# Side-chain replacements in a minibinder against Clostridium FliT

The surface that the binder covers on the flagellar protein FliT, from Clostridium, is almost entirely helical and mixes nonpolar side chains with polar and charged ones. The binder is a 66-residue miniprotein of two helices joined by a loop. All structures here are computed, as is every verdict on whether binding rises, falls or holds; nothing is measured.

Target sequence: MDEELQKYLECLKKYTVQMIFALKNDNIDDFEINLNKRTQTINEIRSFDFEKSEFKKKCEELDIISINNELSKITNEKREEVKVKILELKKAQNANNAYQTNFNVSNIFSKKV

Starting binder: DDEDDWEEILALLQFFKKKAKAAEGKEDEEEEEEDEEFETLFELLDALLRGALKHIRRLLRKERRQ

The two are predicted to dock like this:
């Protein structure tokens, strides 16, 4: 009976969902915690001796592929969001250099949208 | 500095794109999804997520510093 495989796939899905939630709340610490648990779960699944067709079937039944795709998407979106912020900081720094003034650096650090 | 962090993320992304593209090039023919590749996709996503985590943390540290 493959209830062990089912249990681990449910854990994988749970950690994946929690990672998505963590990114939406900008909680990078929770993202990392659940990523580590997800990795451990993947390693445990690899140690199972299971039929390949049953593994694929259970992943489809639990929507594992769909939730993995959502995680990949939201992680990419967060990465692009941070990349844009860094480019905006560089752009502000270049304008500052053009003026050659003794600006207070904290004027640039204000929190941004 | 900031460009170095970004280049690290791009390198990781290109590395995993190459691995995914090689696998997807064969899937064009039929749903010949090989179950070994299914498990490999889990590992590939895991590595991508770890690379993204590392870059996000680096960028957030730089934002705090500024």
């Amino acid at each position: 009976m493959d209830e062990e495989l089912q249990k681990y796939l449910e854990c994988l899905k749970k950690y994946t969902v929690q990672m998505i939630f963590a990114l939406k709340n900008d909680n990078i610490d929770d993202f990392e915690i659940n990523l580590n648990k997800r990795t451990q779960t993947i390693n445990e699944i690899r140690s199972f001796d299971f039929e390949k067709s049953e593994f694929k079937k259970k992943c489809e039944e639990l929507d594992i592929i769909s939730i993995n795709n959502e995680l990949s998407k939201i992680t990419n979106e967060k990465r692009e969001e941070v990349k844009v912020k860094i480019l905006e900081l560089k752009k502000a720094q270049n304008a500052n250099n053009a003026y050659q003034t003794n600006f207070n650096v904290s004027n640039i650090f204000s929190k941004k949208v | 500095d900031d460009e170095d962090d970004w280049e690290e993320i791009l390198a990781l992304l290109q590395f995993f794109k190459k691995k995914a593209k090689a696998a997807e090039g064969k899937e064009d023919e039929e749903e010949e999804e090989e179950d070994e590749e299914f498990e490999t996709l889990f590992e590939l996503l895991d590595a991508l997520l770890r690379g993204a985590l590392k870059h996000i943390r680096r960028l957030l540290r730089k934002e705090r510093r500024q």

Each variant is built on the best design so far, called the template, and is compared with it. Replacements are always in the binder. The first template is the starting design, which has no reliably modelled position on FliT.

## 1. Position 63

The first variant has glycine in place of Glu63, near the end of the second helix, where no contacts can yet be assigned. Predicted binding moves neither up nor down. The variant also lacks a reliable placement, so the loss of the acidic side chain cannot be interpreted, and the template stays.

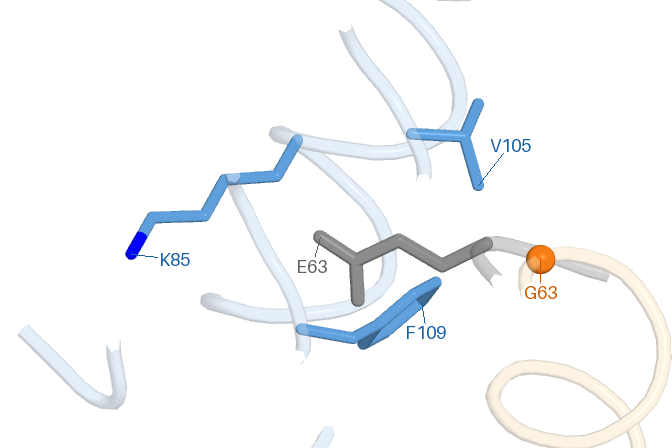
Glycine in place of Glu63 near target Lys85, Val105 and Phe109, with the old side chain gray, the new one orange and target residues blue, as in all close-ups. Dashes in these pictures mark polar contacts in a single prediction; a bond that most other predictions lack is treated as absent in the text.

## 2. Positions 45, 46, 52 and 56

The second helix receives valine in place of Leu45, asparagine in place of Asp46, glycine in place of Ala52 and valine in place of Ile56, none of which has an established partner. The set is predicted to be detrimental and is dropped. No dependable complex emerges to explain this, although glycine and valine generally support a helix less well than alanine and leucine.

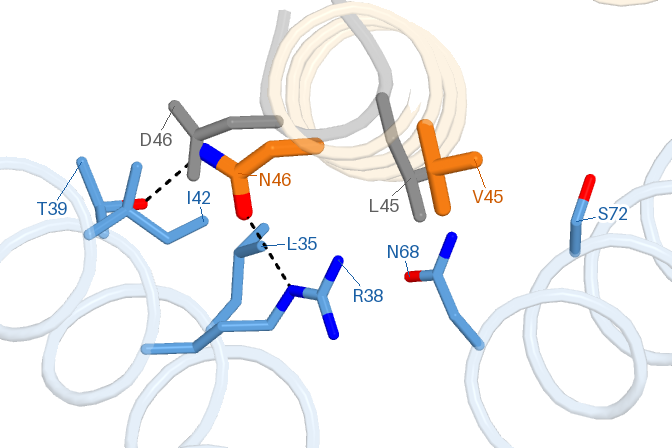
Asparagine in place of Asp46 and valine in place of Leu45, with target Leu35, Arg38, Thr39, Ile42, Asn68 and Ser72.

## 3. Position 6

This variant has tyrosine in place of Trp6, a first-helix residue whose contacts are undefined. The modelled grip on the target tightens, and the variant becomes the template. The binder now has a credible placement, in which Tyr6 hydrogen-bonds to target Asn76 and lies against target Arg79. A smaller ring bearing a hydroxyl probably suits this polar site better than the bulky indole.

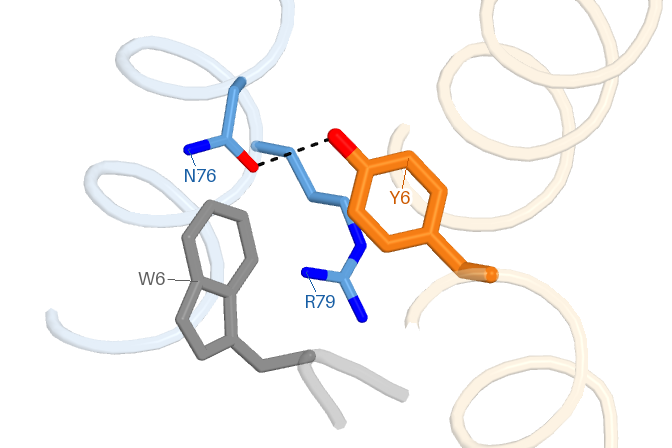
Tyrosine in place of Trp6 with target Asn76 and Arg79, the old binder superimposed on the new pose.

## 4. Position 61

Aspartate is put in place of Arg61, which lies late in the second helix and has no lasting contact with FliT. In a word, the prediction is worse, and arginine stays. The complex can no longer be modelled with confidence. No lost contact accounts for this; the charge reversal or aspartate's low helix propensity may be responsible.

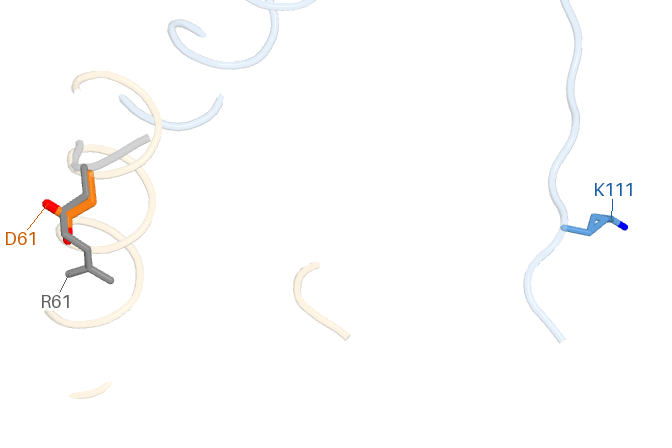
Aspartate in place of Arg61, with target Lys111.

## 5. Positions 3, 35, 53 and 63

This variant carries tryptophan in place of Glu3, leucine in place of Asp35, phenylalanine in place of Leu53 and tyrosine in place of Glu63. In the first helix, Glu3 forms a salt bridge with target Lys83. In the second, Asp35 touches target Lys52, Leu53 meets target Phe31 and Glu32, and Glu63 rests on target Ile86 and Leu89.

Next to the template, the variant is predicted to bind less well and is discarded. Its placement is uncertain. The forfeited salt bridge or the added bulk could contribute, but no single replacement can be blamed.

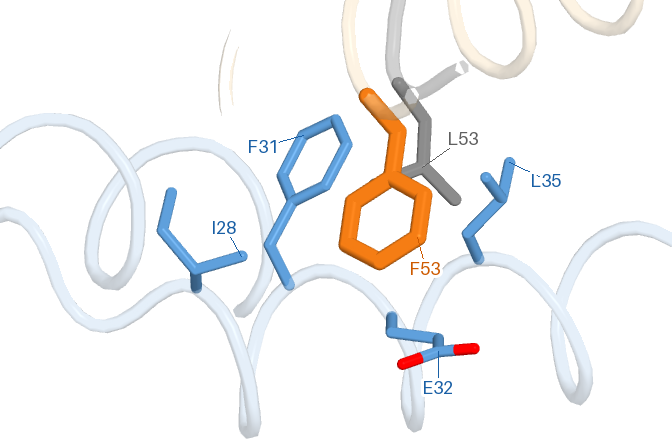
Phenylalanine in place of Leu53, with target Ile28, Phe31, Glu32 and Leu35.

## 6. Positions 50 and 65

The second helix takes leucine in place of Arg50 and methionine in place of Arg65. Arg50 lies along target Leu35 and hydrogen-bonds to target Asn36 and Thr39, while Arg65 has no regular partner. The direction of predicted binding is downward, so both arginines remain. The variant has no dependable placement. Leucine cannot supply the hydrogen bonds of Arg50, a plausible cause that this pair does not isolate.

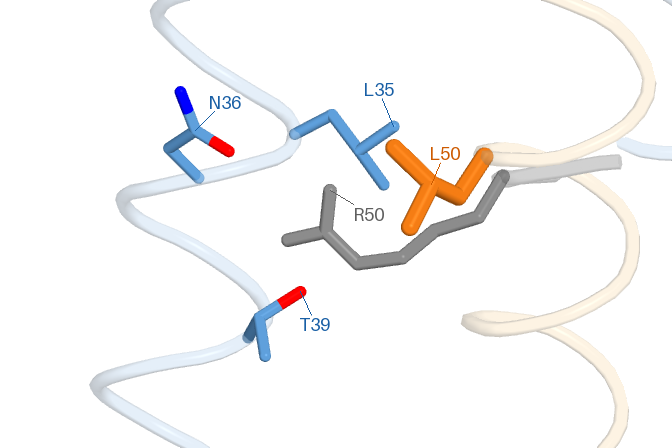
Leucine in place of Arg50, with target Leu35, Asn36 and Thr39.

## 7. Position 38

Leucine is tested in place of Phe38, whose ring projects from the second helix onto target Phe55, Lys56, Cys59 and Ile65. The replacement is expected to harm binding and is not kept. The model no longer settles on a clear complex, suggesting that this template depends on the broad ring to hold a largely nonpolar patch.

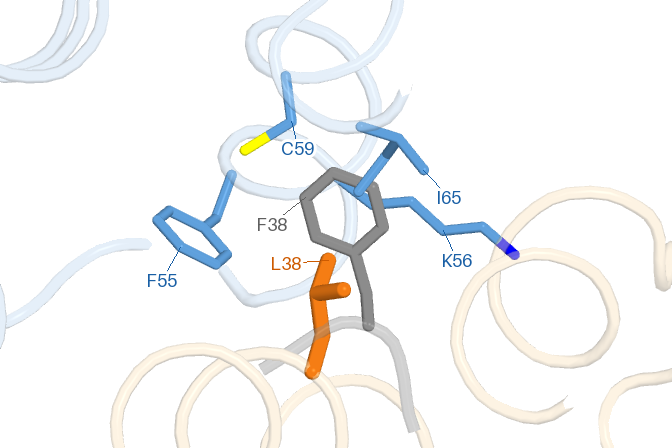
Leucine in place of Phe38, with target Phe55, Lys56, Cys59 and Ile65.

## 8. Position 39

The neighbouring site receives phenylalanine in place of Glu39, which touches target Phe55 and Lys52 and forms a salt bridge with the latter. The computed grip strengthens, making this the new template. Phe39 gives up the salt bridge and nestles against target Ile42, Arg46 and Phe55, while binder Asp35 gains a hydrogen bond to the backbone of target Ser53. Covering nonpolar surface appears to be worth more here than the ion pair.

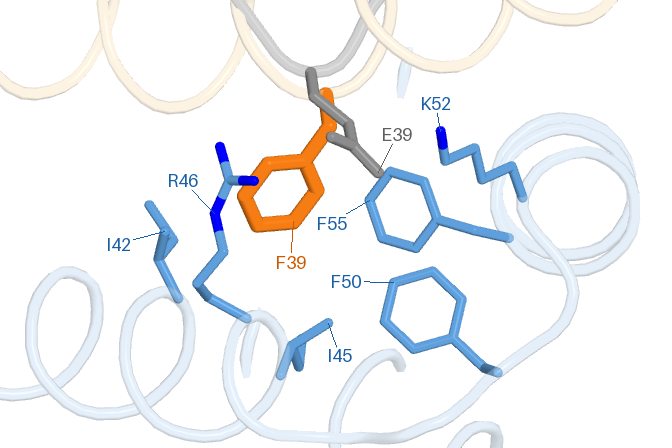
Phenylalanine in place of Glu39, with target Ile42, Ile45, Arg46, Phe50, Lys52 and Phe55.

## 9. Positions 3, 46, 49 and 53

The replacements are glutamine in place of Glu3, asparagine in place of Asp46, serine in place of Leu49 and alanine in place of Leu53. Glu3 pairs with target Lys83, and Asp46 hydrogen-bonds to target Thr39. Leu49 reaches target Phe31, Leu35, Leu71 and Thr75, and Leu53 touches target Phe31 and Glu32.

The computed verdict is worse, and the template stands. Gln3 loses the salt bridge and Ser49 retains only target Phe31 and Leu35, although Asn46 hydrogen-bonds to target Arg38 and Thr39 and Ala53 keeps its neighbours. The lost ion pair and a hydroxyl in nonpolar surroundings are both possible causes.

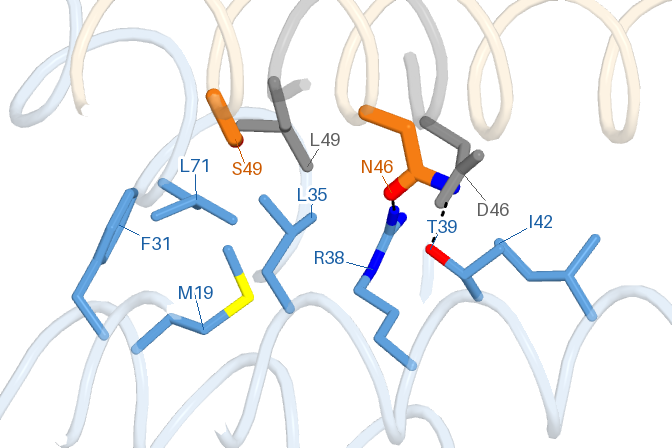
Serine in place of Leu49 and asparagine in place of Asp46, with target Met19, Phe31, Leu35, Arg38, Thr39, Ile42 and Leu71.

## 10. Position 38

Leucine in place of Phe38 is now tested beside binder Phe39. The original ring still covers target Phe55, Lys56, Cys59 and Ile65. Variant and template are predicted to bind about equally well, so phenylalanine stays. Leu38 reaches the same target residues. Since Phe39 is the only difference from variant 7, its additional anchoring probably makes the smaller side chain tolerable.

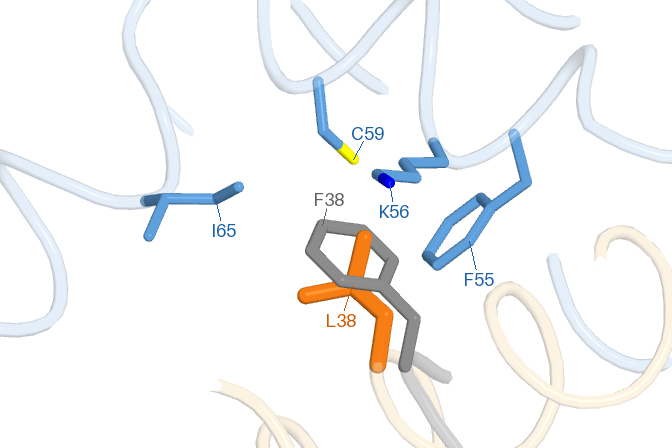
Leucine in place of Phe38, with target Phe55, Lys56, Cys59 and Ile65.

## 11. Position 43

This variant has valine in place of Glu43, a second-helix residue that forms a salt bridge with target Arg46. Predicted binding shows no clear shift, and the template is retained. Val43 only grazes the arginine, while binder Asp35 gains a salt bridge with target Lys56. The original ion pair seems dispensable, or its loss is offset elsewhere.

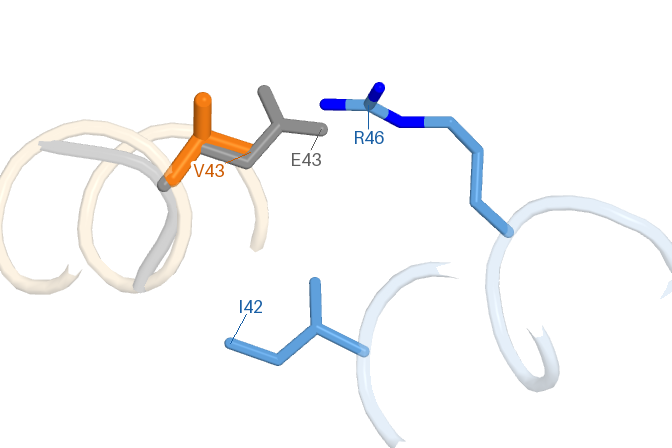
Valine in place of Glu43, with target Ile42 and Arg46.

## 12. Position 17

The first helix receives phenylalanine in place of Lys17, which hydrogen-bonds to target Asn69. The replacement is predicted to be strongly beneficial and is carried forward. Phe17 spreads over target Ile65, Asn68, Asn69 and Ser72. Binder Ala20 now also reaches Ile65, and the backbone of binder Ala23 hydrogen-bonds to target Lys56. The ring probably covers this uncharged face better than a flexible lysine, helping to seat the end of the first helix.

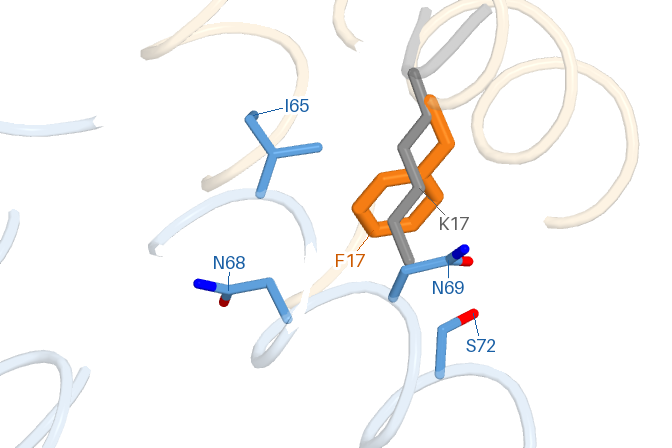
Phenylalanine in place of Lys17 with target Ile65, Asn68, Asn69 and Ser72, the old binder superimposed on the new pose.

## 13. Position 52

Leucine is put in place of Ala52, which sits in the second helix against target Arg79. The modelled grip loosens greatly, and alanine is kept. Leu52 touches target Thr75, Lys78 and Arg79, but binder Tyr6 loses its hydrogen bond to target Asn76 and binder Leu48 leaves target Ser72. In this template, the larger side chain may lack room and disturb the surrounding fit.

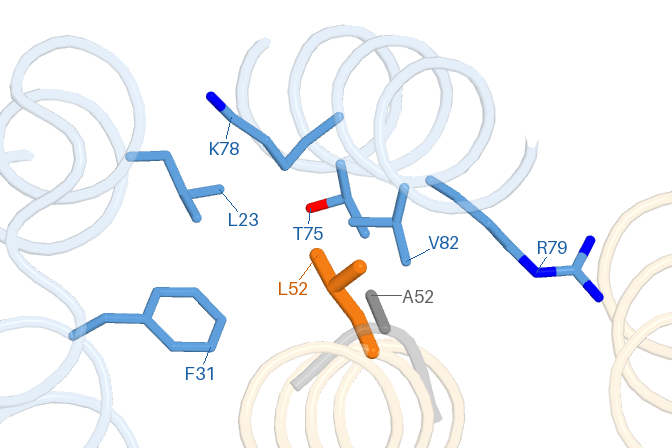
Leucine in place of Ala52, with target Leu23, Phe31, Thr75, Lys78, Arg79 and Val82.

## 14. Positions 20 and 55

This variant combines leucine in place of Ala20 with asparagine in place of His55. In the first helix, Ala20 touches target Ile65; in the second, His55 merely brushes target Arg79, Val82 and Ile86.

The prediction, in short, is better, and both replacements enter the template. Leu20 stays on target Ile65, joined by binder Lys21 and Glu24, while Asn55 remains marginal. Fuller burial of the isoleucine is a reasonable explanation, though neither replacement is tested alone.

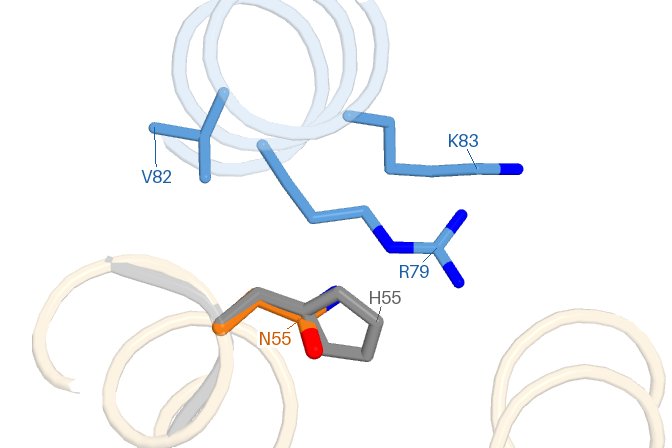
Asparagine in place of His55, with target Arg79, Val82 and Lys83.

## 15. Positions 13, 24, 27 and 45

Here the binder has asparagine in place of Leu13, aspartate in place of Glu24, lysine in place of Glu27 and alanine in place of Leu45. First-helix Leu13 skims target Ser72. In the loop, Glu24 touches target Glu60 and Ile65, and Glu27 has no persistent partner. Second-helix Leu45 lies against target Arg38, Asn68 and Ser72.

The variant is predicted to bind more weakly than the template and is set aside. Asn13 makes only glancing contact and Lys27 none that lasts. Asp24 leaves target Ile65 and sits close to the like charge of target Glu60, while Ala45 hardly reaches its former partners. Repulsion and thinner packing may both contribute.

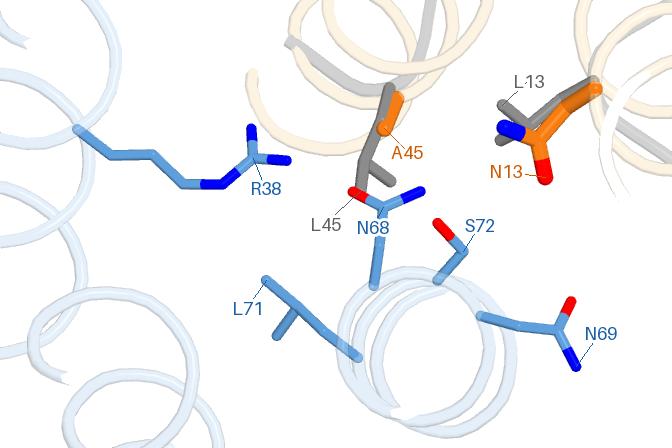
Alanine in place of Leu45 and asparagine in place of Leu13, with target Arg38, Asn68, Asn69, Leu71 and Ser72.

## 16. Position 49

Alanine is tested in place of Leu49, which extends from the second helix to target Met19, Phe31, Leu35, Leu71 and Thr75. Predicted binding stays roughly level, and the template is unchanged. Ala49 keeps only target Phe31 and Leu35, but binder Leu41 and Phe42 gain contact with target Asn68. A small adjustment of the helix may compensate for the lost bulk.

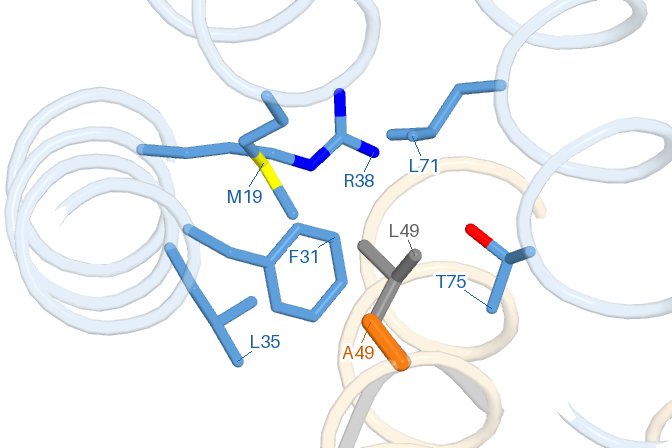
Alanine in place of Leu49, with target Met19, Phe31, Leu35, Arg38, Leu71 and Thr75.

## 17. Positions 13, 35, 49 and 58

This variant has phenylalanine in place of Leu13, valine in place of Asp35, alanine in place of Leu49 and leucine in place of Arg58. Leu13 is in slight contact with target Ser72, and Asp35 touches target Phe55. Leu49 occupies the site just described, while Arg58, farther along the second helix, grazes target Ile86.

The combination is expected to benefit binding and becomes the template. Phe13 covers target Asn68, Asn69 and Ser72, as binder Phe17 shifts toward target Ile65. Val35 meets target Phe50, Lys52 and Phe55, Leu58 settles on target Ile86, and Ala49 again keeps target Phe31 and Leu35. Because Ala49 alone is neutral, the gain probably involves the added nonpolar packing of the others, whose shares are unknown.

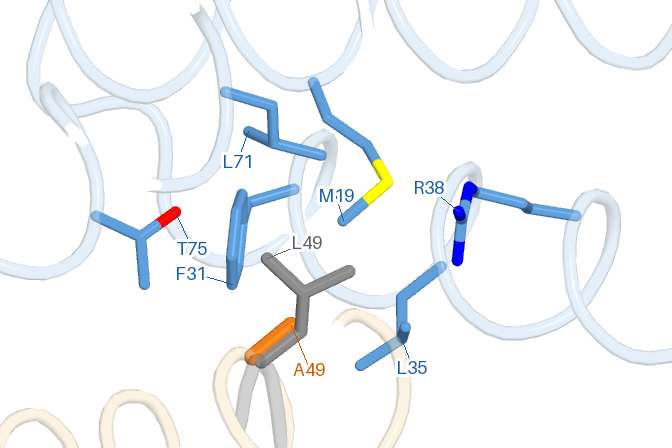
Alanine in place of Leu49, with target Met19, Phe31, Leu35, Arg38, Leu71 and Thr75.

## 18. Position 52

Leucine in place of Ala52 is tested on this template, where the alanine still rests against target Arg79. The computed grip neither tightens nor loosens appreciably, so alanine remains. Leu52 reaches target Leu23 and Phe31 as well as Thr75, Lys78 and Arg79, though binder Tyr6 again loses its hydrogen bond. Space vacated at binder position 49 may explain the contrast with variant 13, but the templates also differ elsewhere.

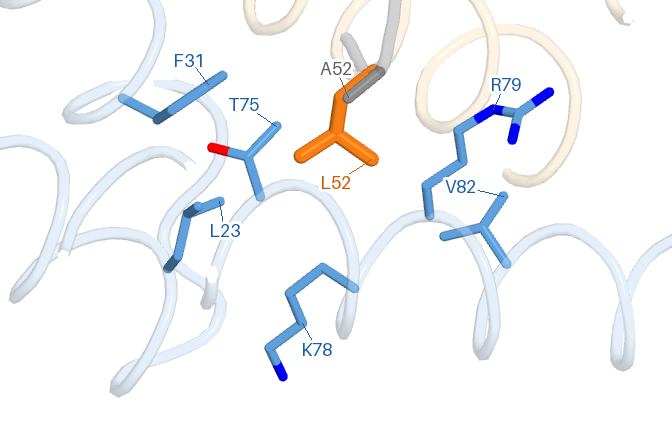
Leucine in place of Ala52, with target Leu23, Phe31, Thr75, Lys78, Arg79 and Val82.

## What the predictions favor

The best design is variant 17, which has a confidently modelled interface and is predicted to bind far better than the start. It carries forward Tyr6, Phe13, Phe17, Leu20, Val35, Phe39, Ala49, Asn55 and Leu58.

Final binder: DDEDDYEEILALFQFFFKKLKAAEGKEDEEEEEEVEEFFTLFELLDALARGALKNIRLLLRKERRQ

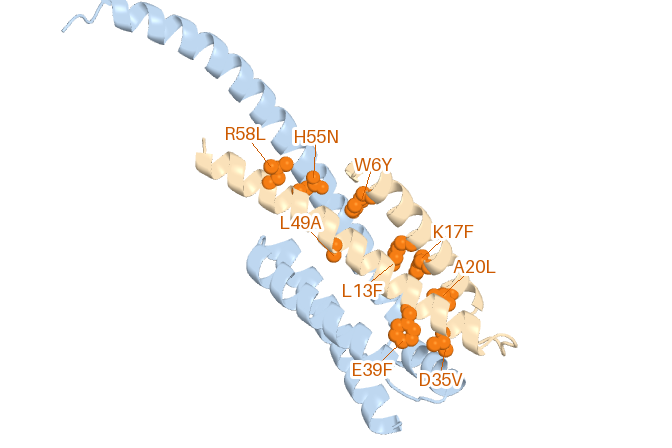
The whole final complex, with the target pale blue, the binder pale orange and side chains that differ from the start as orange spheres.

The predictions favor aromatic and nonpolar coverage from both binder helices. The clearest individual gains come from phenylalanine at binder position 17, over target Ile65 and Asn69; phenylalanine at 39, against target Ile42, Arg46 and Phe55; and tyrosine at 6, hydrogen-bonded to target Asn76. Binder position 38 suits a large nonpolar side chain against target Phe55 and Cys59, with leucine tolerated once Phe39 is present. Binder Phe13, Leu20, Val35 and Leu58 extend this coverage, although their support comes only from combined replacements.

On similarly indirect evidence, the models favor keeping binder Leu45 against target Arg38 and Asn68, Glu3 paired with target Lys83, and Arg50 hydrogen-bonded to target Asn36 and Thr39. The salt bridge of binder Glu43 appears optional, and alanine suffices at binder position 49. The predictions argue against aspartate at binder position 61 and suggest caution with a short acidic side chain beside target Glu60. They also favor keeping binder position 52 small, since leucine there is at best neutral and is strongly harmful on a template that retains Leu49.